Q: An asparagine, ringed by antibody loops, marks this site on the FeoC like transcriptional regulator from Kushneria.

The target is: MQSLDSLELAILTRLLNTGRHQRVYVKAIEFGVPDVEFTRAIRYLYKRGLIDAIWQEKATCRPLCRLFRRPCFDCCCGRITEHGLNVVMAG

The starting antibody Fv is: VH: QVQLVQSGAEVKKPGSSVKVSCKASGYTFTSYYISWVRQAPGQGLEYLGYIIPRDGDTNYNDKFKGRVTITADKSTSTAYMELSSLRSEDTAVYYCARWNPYILGPNNDVWGQGTMVTVSS VL: DVVMTQSPLSLPVTLGQPASISCRSSQSEDAEYLSLFLYWFQQRPGQSPRRLIYKASKRDSGVPDRFSGSGSGTDFTLKISRVEAEDVGVYYCMQFLKGRLTFGQGTKLEIK

The predicted pose of the binder on its target:
């Protein structure tokens, strides 16, 4: 099982703390990280099936995006999945 | 070293207000919640509320929601708890505590030394 | 409102004997992960509370091995394998969930 970094775990913990049954609004500023880092962490958790989330991509993240610019976002509505809960509980 | 240092003891009359300060040092103030908890003489711990200093968001125990106000000043790394319309049953030691419930590790509980607030005629 | 119920509220123990304190959360919804946010505190006479256990079972730094926590769902237990004189004080369970700290009533541990 691939370990989670501190931001990824903080996001999952935040979602669990508010309850896992409905999506919860979370913002990058809440975690004290740049939009690029927040976007990367949310996408990673989503791709692994650890969260179920909706976000609205806004302007591309400028100078931290390399040649292949990626859309980023500063907030999302998400909740932890059963798989995400199992990963957190196993750790 | 991580410390929370609270303001000194206070004696207040019923109907007045008290504002207790909690100055943080030795860590990044905006990285942790500040919670306020009180303990009446011979009684258990009772939650008042918390603040997230980074954005100013607060959460209050409904029992105190009309009387308690929690604030933070990032420039001085200081949190404040104000309790208004004081009654004799508000006599207690008031504690601040930092913590981050979103870190599932072996850190990070630090408590202030407590501030005795006595409410008497 | 969530209630944390401790038992017993008063616990006289002979030195060197085990002690056991139970804690039950009224939060049945989301019970499967309450342990992640379940804590035990010790308050010695005249002192601020001190965290002993986090995640229901993990000892905080500097907490002696004689303290152990266990439990799942809504039911949790703090055990002291051999009570020492310095263990006198009040013990609280606490749940942080849905943005709120909820303390149990406290269990006063005394030496017989």
């Amino acid at each position: 099982m691939q370990s989670l970094d501190s931001l990824e775990l903080a996001i999952l913990t935040r979602l669990l703390n508010t309850g896992r049954h409905q999506r919860v609004y979370v913002k990058a500023i809440e975690f004290g990280v740049p939009d690029v880092e927040f976007t990367r962490a949310i996408r990673y958790l989503y791709k692994r099936g650890l969260i179920d989330a909706i976000w609205q991509e806004k302007a591309t993240c400028r100078p931290l995006c390399r040649l292949f610019r990626r859309p980023c976002f500063d907030c999302c509505c998400g909740r932890i999945t059963e798989h995400g809960l199992n990963v957190v509980m196993a750790g | 070293q991580v410390q929370l240092v609270q303001s000194g003891a206070e004696v207040k009359k019923p109907g007045s207000s008290v504002k207790v300060s909690c100055k943080a040092s030795g860590y990044t103030f905006t990285s942790y919640y500040i919670s306020w908890v009180r303990q009446a003489p011979g009684q258990g711990l009772e939650y008042l509320g918390y603040i997230i200093p980074r954005d100013g968001d607060t959460n209050y125990n409904d029992k105190f929601k009309g009387r308690v106000t929690i604030t933070a000043d990032k420039s001085t790394s200081t949190a404040y708890m104000e309790l208004s319309s004081l009654r004799s049953e508000d006599t207690a030691v008031y504690y601040c505590a930092r913590w981050n419930p979103y870190i599932l590790g072996p850190n990070n509980d630090v408590w202030g030394q407590g501030t005795m607030v006595t409410v008497s005629s | 409102d969530v209630v944390m119920t401790q038992s017993p509220l008063s616990l006289p123990v002979t030195l060197g004997q085990p002690a056991s304190i139970s804690c039950r959360s009224s939060q049945s919804e989301d019970a499967e992960y309450l342990s992640l946010f379940l804590y035990w505190f010790q308050q010695r006479p005249g002192q601020s509370p001190r965290r002993l256990i986090y995640k229901a079972s993990k000892r905080d730094s500097g907490v002696p091995d004689r303290f152990s926590g266990s439990g799942s769902g809504t039911d949790f237990t703090l055990k002291i394998s051999r009570v020492e004189a310095e263990d006198v004080g009040v013990y609280y369970c606490m749940q942080f969930l849905k943005g709120r700290l909820t303390f149990g009533q406290g269990t006063k541990l005394e030496i017989k």

How should I read the comparisons?

A: All structures and binding outcomes here are computed, not measured. H: and L: mark the binder's heavy and light chains, each numbered sequentially, and unprefixed residues are the target's. Each design makes one substitution in the incumbent, the best design so far.

Q: H:Ile103, in CDR-H3, has no steady target contact. Is binding weaker or stronger with H:I103Y?

A: Stronger, by prediction, so this becomes the incumbent. The tyrosine lies against Ser6, Ala10 and Phe31 and hydrogen-bonds to the Phe31 backbone, while H:Tyr102 gains Ala10. The ring probably supplies reach, and its hydroxyl a polar anchor.

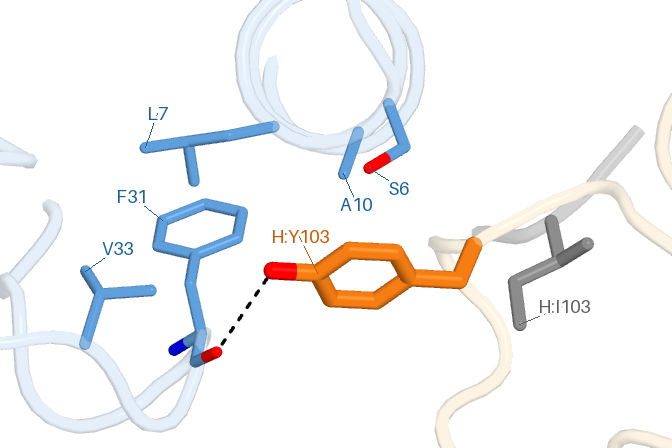
H:I103Y is shown with the old side chain gray, the new one orange, and target residues including Ser6, Ala10 and Phe31 blue. Here and below, any dashes link polar atoms that lie close in one sampled model; the text counts only contacts that most of the models share.

Q: H:Arg54, in CDR-H2, touches Ile29 and hydrogen-bonds to the Val33 backbone. What does H:R54G do to complex formation?

A: Complex formation is predicted to be favoured, and the substitution is kept. Glycine only grazes Ile29, but H:Ile52 now rests against that residue. Less bulk or a freer backbone may let the loop settle.

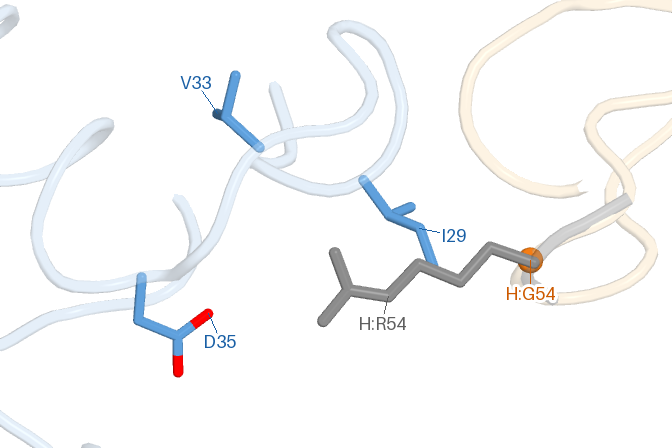
H:R54G is shown with Ile29, Val33 and Asp35.

Q: H:Tyr102, in CDR-H3, contacts Ala10, Arg14 and Asn17. Will H:Y102K let the binder engage more strongly?

A: No, far less strongly in the model, so tyrosine stays. Lysine meets Val33 instead, and neighbouring contacts rearrange. The likely cost is losing a ring against the helix, perhaps compounded by repulsion from Arg14.

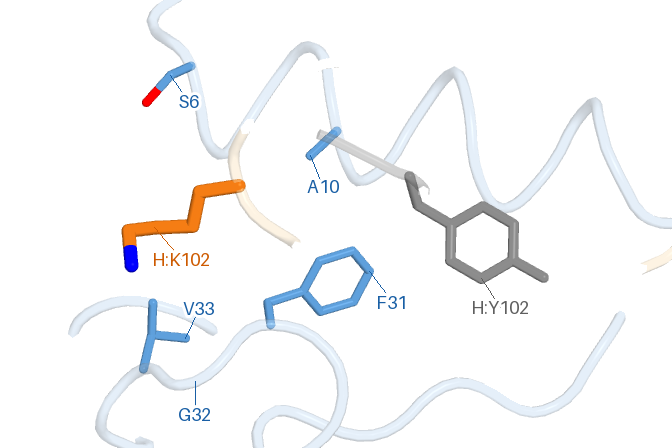
H:Y102K is shown near Phe31 and Val33, with the old binder overlaid on the new pose.

Q: H:Tyr103 touches Ser6, Leu7, Ala10 and Phe31, with its backbone bond to the last. Is the reversion H:Y103I enhancing, neutral or detrimental for affinity?

A: Strongly detrimental, as modelled, and it is rejected. Isoleucine just brushes Ala10, consistent with a side chain too short for this patch and unable to hydrogen-bond.

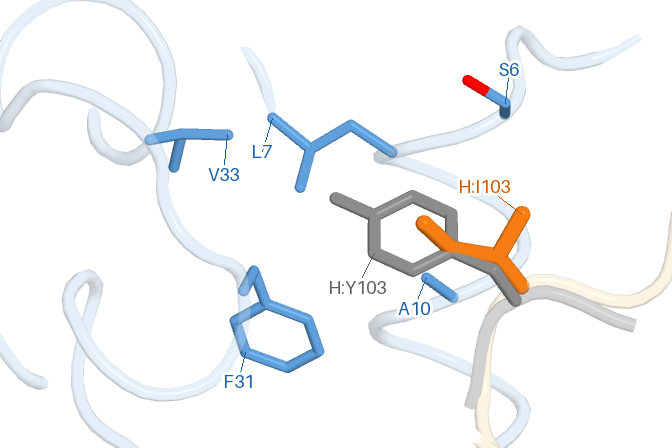
H:Y103I is shown with Ser6, Leu7, Ala10 and Phe31.

Q: H:Asp55, in CDR-H2, forms a salt bridge with Lys27 and touches Ile29. How does H:D55L affect the thermodynamic favourability of binding?

A: It is predicted to be about unchanged, so the incumbent stands. Leucine lies against Lys27, Ile29 and Glu30, which may offset losing the salt bridge and nearby contacts.

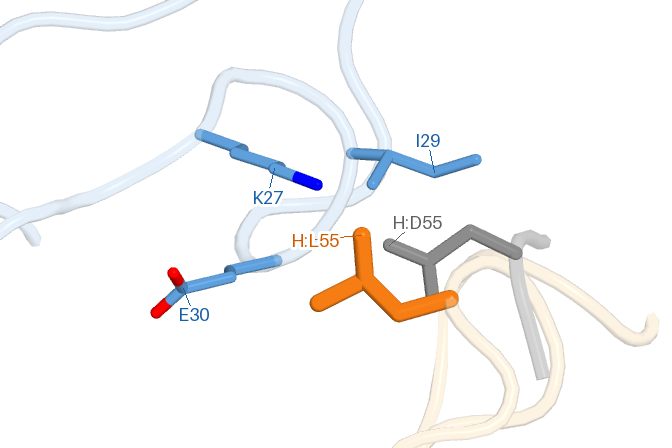
H:D55L is shown with Lys27, Ile29 and Glu30.

Q: Does H:Y102D, replacing the ring on Ala10, Arg14 and Asn17, make the binder stickier?

A: No, it is predicted to be less sticky, and is dropped. Aspartate finds no steady partner, even in Arg14. With both charges faring worse, the broad ring seems to be what matters.

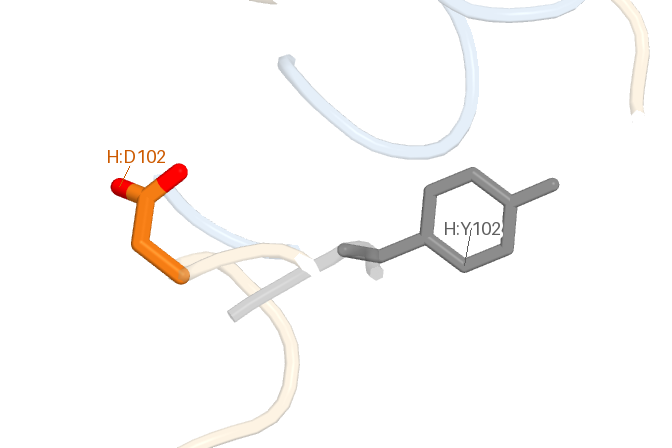
H:Y102D is shown with the old binder overlaid on the new pose and no target residue close enough to draw.

Q: L:Leu97, in CDR-L3, only skims Asn17. Weaker or stronger with L:L97G?

A: Weaker, by prediction, so leucine stays. Glycine skims Asn17 too, and the contacts do not explain the loss. It may loosen the loop.

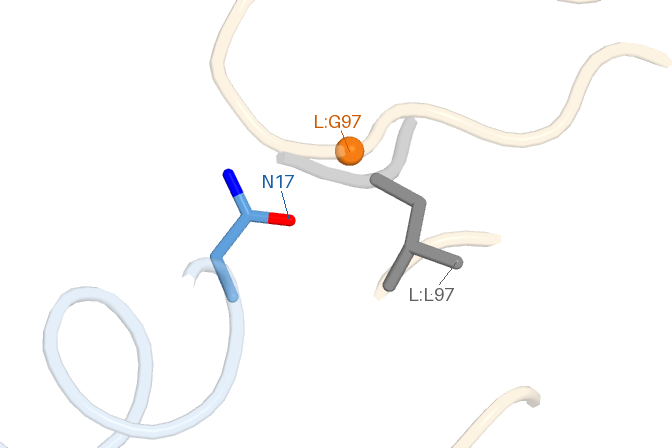
L:L97G is shown with Asn17.

Q: H:Asp109, in CDR-H3, makes no lasting contact with the target. What is expected of H:D109F for complex formation?

A: It is predicted to be favoured, making this the new incumbent. Phenylalanine makes no lasting contact either, so the interface offers no explanation. An indirect effect on loop shape is possible.

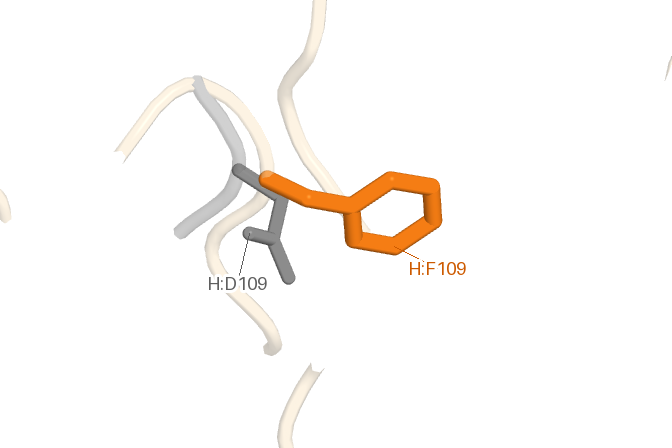
H:D109F is shown with no target residue near enough to draw.

Q: L:Phe37, in CDR-L1, sits against Thr13 and Asn17. Will L:F37L let the binder engage more strongly?

A: No, less strongly in the model, and phenylalanine is retained. Leucine reaches the same residues, though L:Lys98 loses Thr18. A flat ring may cover this stretch of helix better.

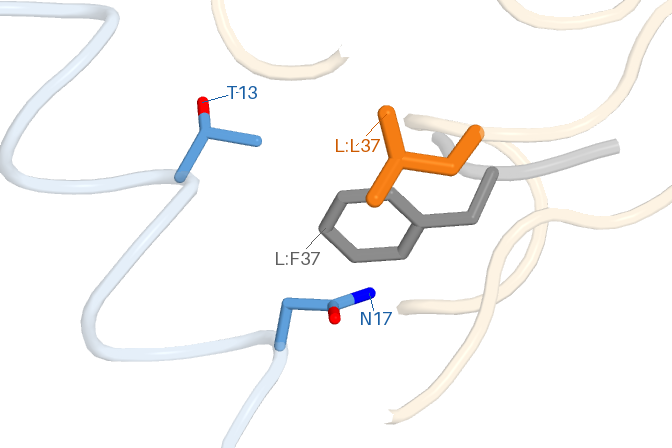
L:F37L is shown with Thr13 and Asn17.

Q: H:Tyr103 covers Ser6, Ala10 and Phe31 and bonds to the Phe31 backbone. How would you classify the effect of H:Y103Q on affinity?

A: Detrimental, as computed, so the incumbent holds. Glutamine has no steady contact, and H:Asn100 loses its bond to the Glu30 backbone. Polarity alone apparently cannot replace tyrosine, any more than isoleucine's hydrophobicity can.

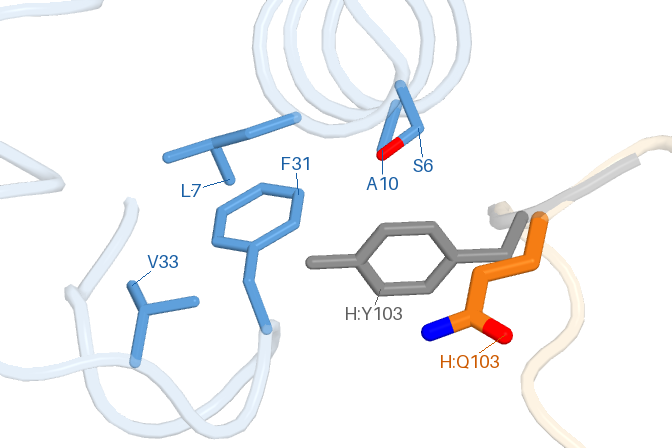
H:Y103Q is shown with Ser6, Ala10 and Phe31.

Q: H:Asp57, in CDR-H2, also forms a salt bridge with Lys27. How does H:D57H affect the favourability of binding?

A: It is essentially unaffected in the model, and aspartate stays. Histidine loses touch with the target, while L:Lys98 gains a backbone-to-backbone bond with Asn17. The bridge may be dispensable because H:Asp55 also pairs with Lys27.

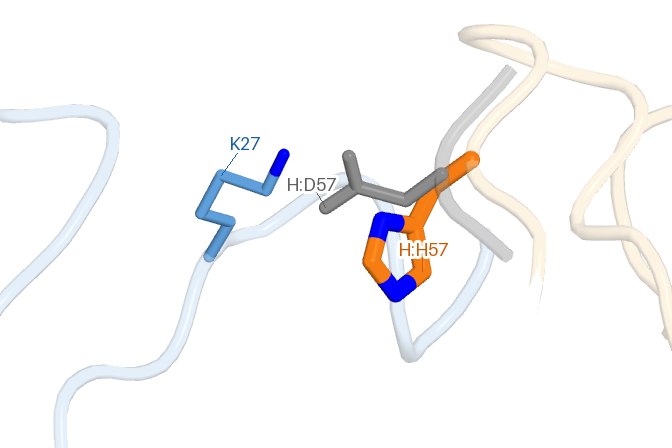
H:D57H is shown with Lys27.

Q: L:Tyr33, in CDR-L1, leans on Leu16 and Met89. Does L:Y33R make the binder stickier?

A: No, about equally sticky by prediction, so it is not kept. Arginine retains Leu16, loses Met89 and hydrogen-bonds to the backbones of Leu16 and Asn17, plausibly an even trade.

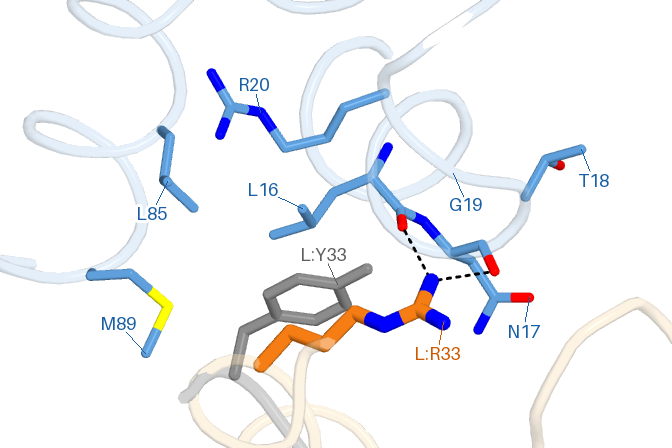
L:Y33R is shown with Leu16, Asn17 and Met89.

Q: L:Lys55, in CDR-L2, just reaches Gly91. Weaker or stronger with L:K55T?

A: Neither, as modelled, and the incumbent remains. Threonine has no stable contact, suggesting that this glancing touch at the target's end contributes little.

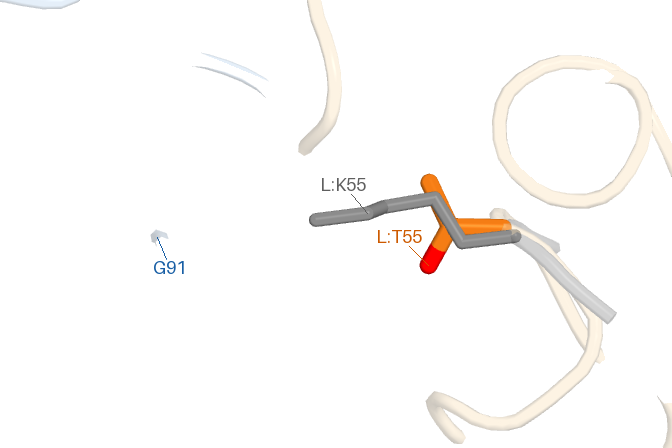
L:K55T is shown with Gly91.

Q: H:Leu104, in CDR-H3, rests on Thr13. What does H:L104S do to complex formation?

A: It is predicted to leave it about the same, and is not carried forward. Serine gives up the Thr13 contact, which therefore seems minor.

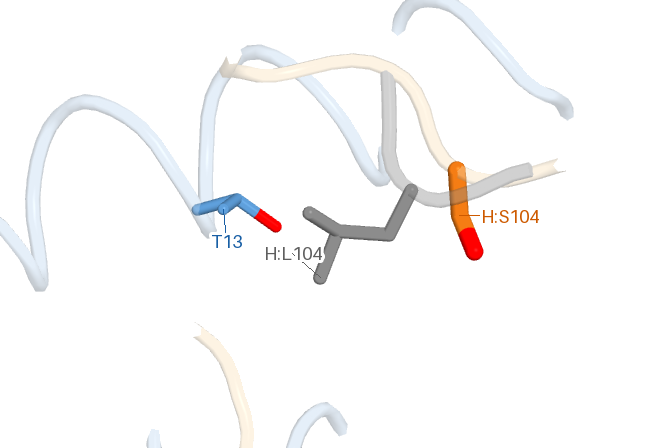
H:L104S is shown with Thr13.

Q: Will L:K55L, replacing the lysine that grazes Gly91, let the binder engage more strongly?

A: No, about as strongly in the model, so lysine stays. Leucine finds no steady partner, although L:Asp30 gains a hydrogen bond to His21. The position appears tolerant of charged, polar and hydrophobic side chains.

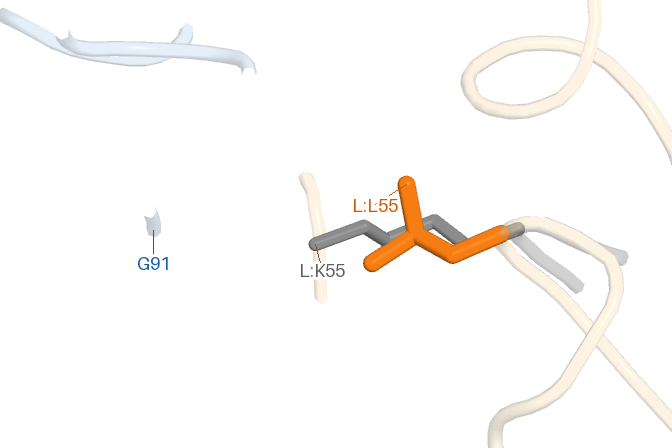
L:K55L is shown with Gly91.

Q: L:Lys98, in CDR-L3, bonds to Asn17 through its backbone and touches Thr18. Is L:K98Y enhancing, neutral or detrimental?

A: Detrimental to predicted affinity, so it is set aside. Tyrosine keeps the bond but lies on Asn17 and Gly19 instead of Thr18. A slender, flexible side chain may fit the helix end better.

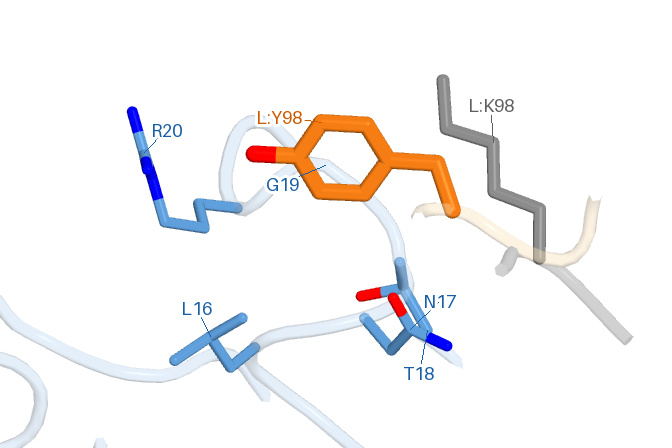
L:K98Y is shown with Asn17, Thr18 and Gly19.

Q: H:Gly54 makes only faint contact with Ile29. How does H:G54V affect the favourability of binding?

A: It is predicted to go down, so glycine stays. Valine presses on Ile29, but H:Tyr33 and H:Asn100 lose their bonds to the Glu30 backbone. Since arginine also trails glycine, a side chain here may hinder the loop's fit.

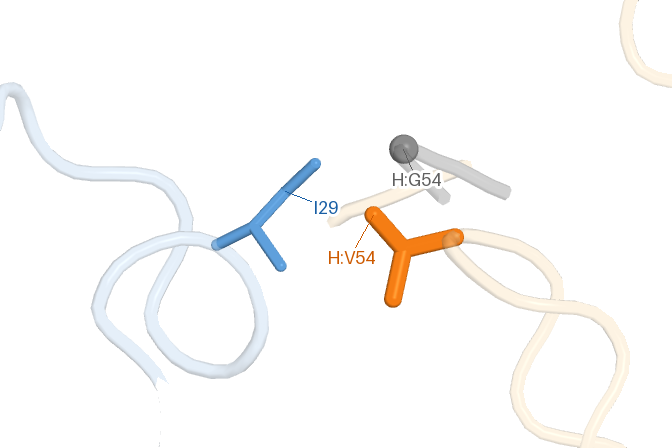
H:G54V is shown with Ile29.

Q: Which design is best overall?

A: The one carrying H:I103Y, H:R54G and H:D109F, which is predicted to bind far better than the start.

Its sequence is: VH: QVQLVQSGAEVKKPGSSVKVSCKASGYTFTSYYISWVRQAPGQGLEYLGYIIPGDGDTNYNDKFKGRVTITADKSTSTAYMELSSLRSEDTAVYYCARWNPYYLGPNNFVWGQGTMVTVSS VL: DVVMTQSPLSLPVTLGQPASISCRSSQSEDAEYLSLFLYWFQQRPGQSPRRLIYKASKRDSGVPDRFSGSGSGTDFTLKISRVEAEDVGVYYCMQFLKGRLTFGQGTKLEIK

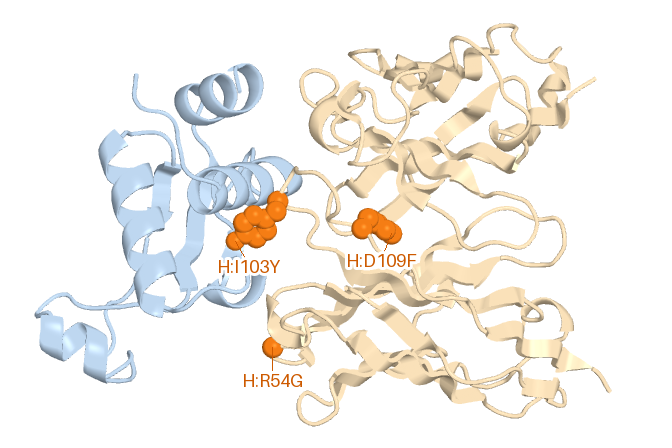
The final complex is shown with the target pale blue, the binder pale orange and side chains that differ from the start as orange spheres.

Q: What does this target want from a binder?

A: The predictions favour aromatic rings along the helix from Ser6 to Asn17: tyrosine at H:102, tyrosine at H:103, which also bonds to the Phe31 backbone, and phenylalanine at L:37. Around Asn17, which the backbones of L:Phe96 and L:Lys98 hold, they prefer leucine to glycine at L:97 and lysine to tyrosine at L:98. They also favour glycine at H:54, beside Ile29, and, for unclear reasons, phenylalanine at H:109.

Either salt bridge to Lys27 can be lost singly with little predicted change, and H:104, L:33 and L:55 tolerate the substitutions tried. The main things to avoid are charge at H:102, smaller nonaromatic side chains at H:103 or L:37, and bulk at H:54.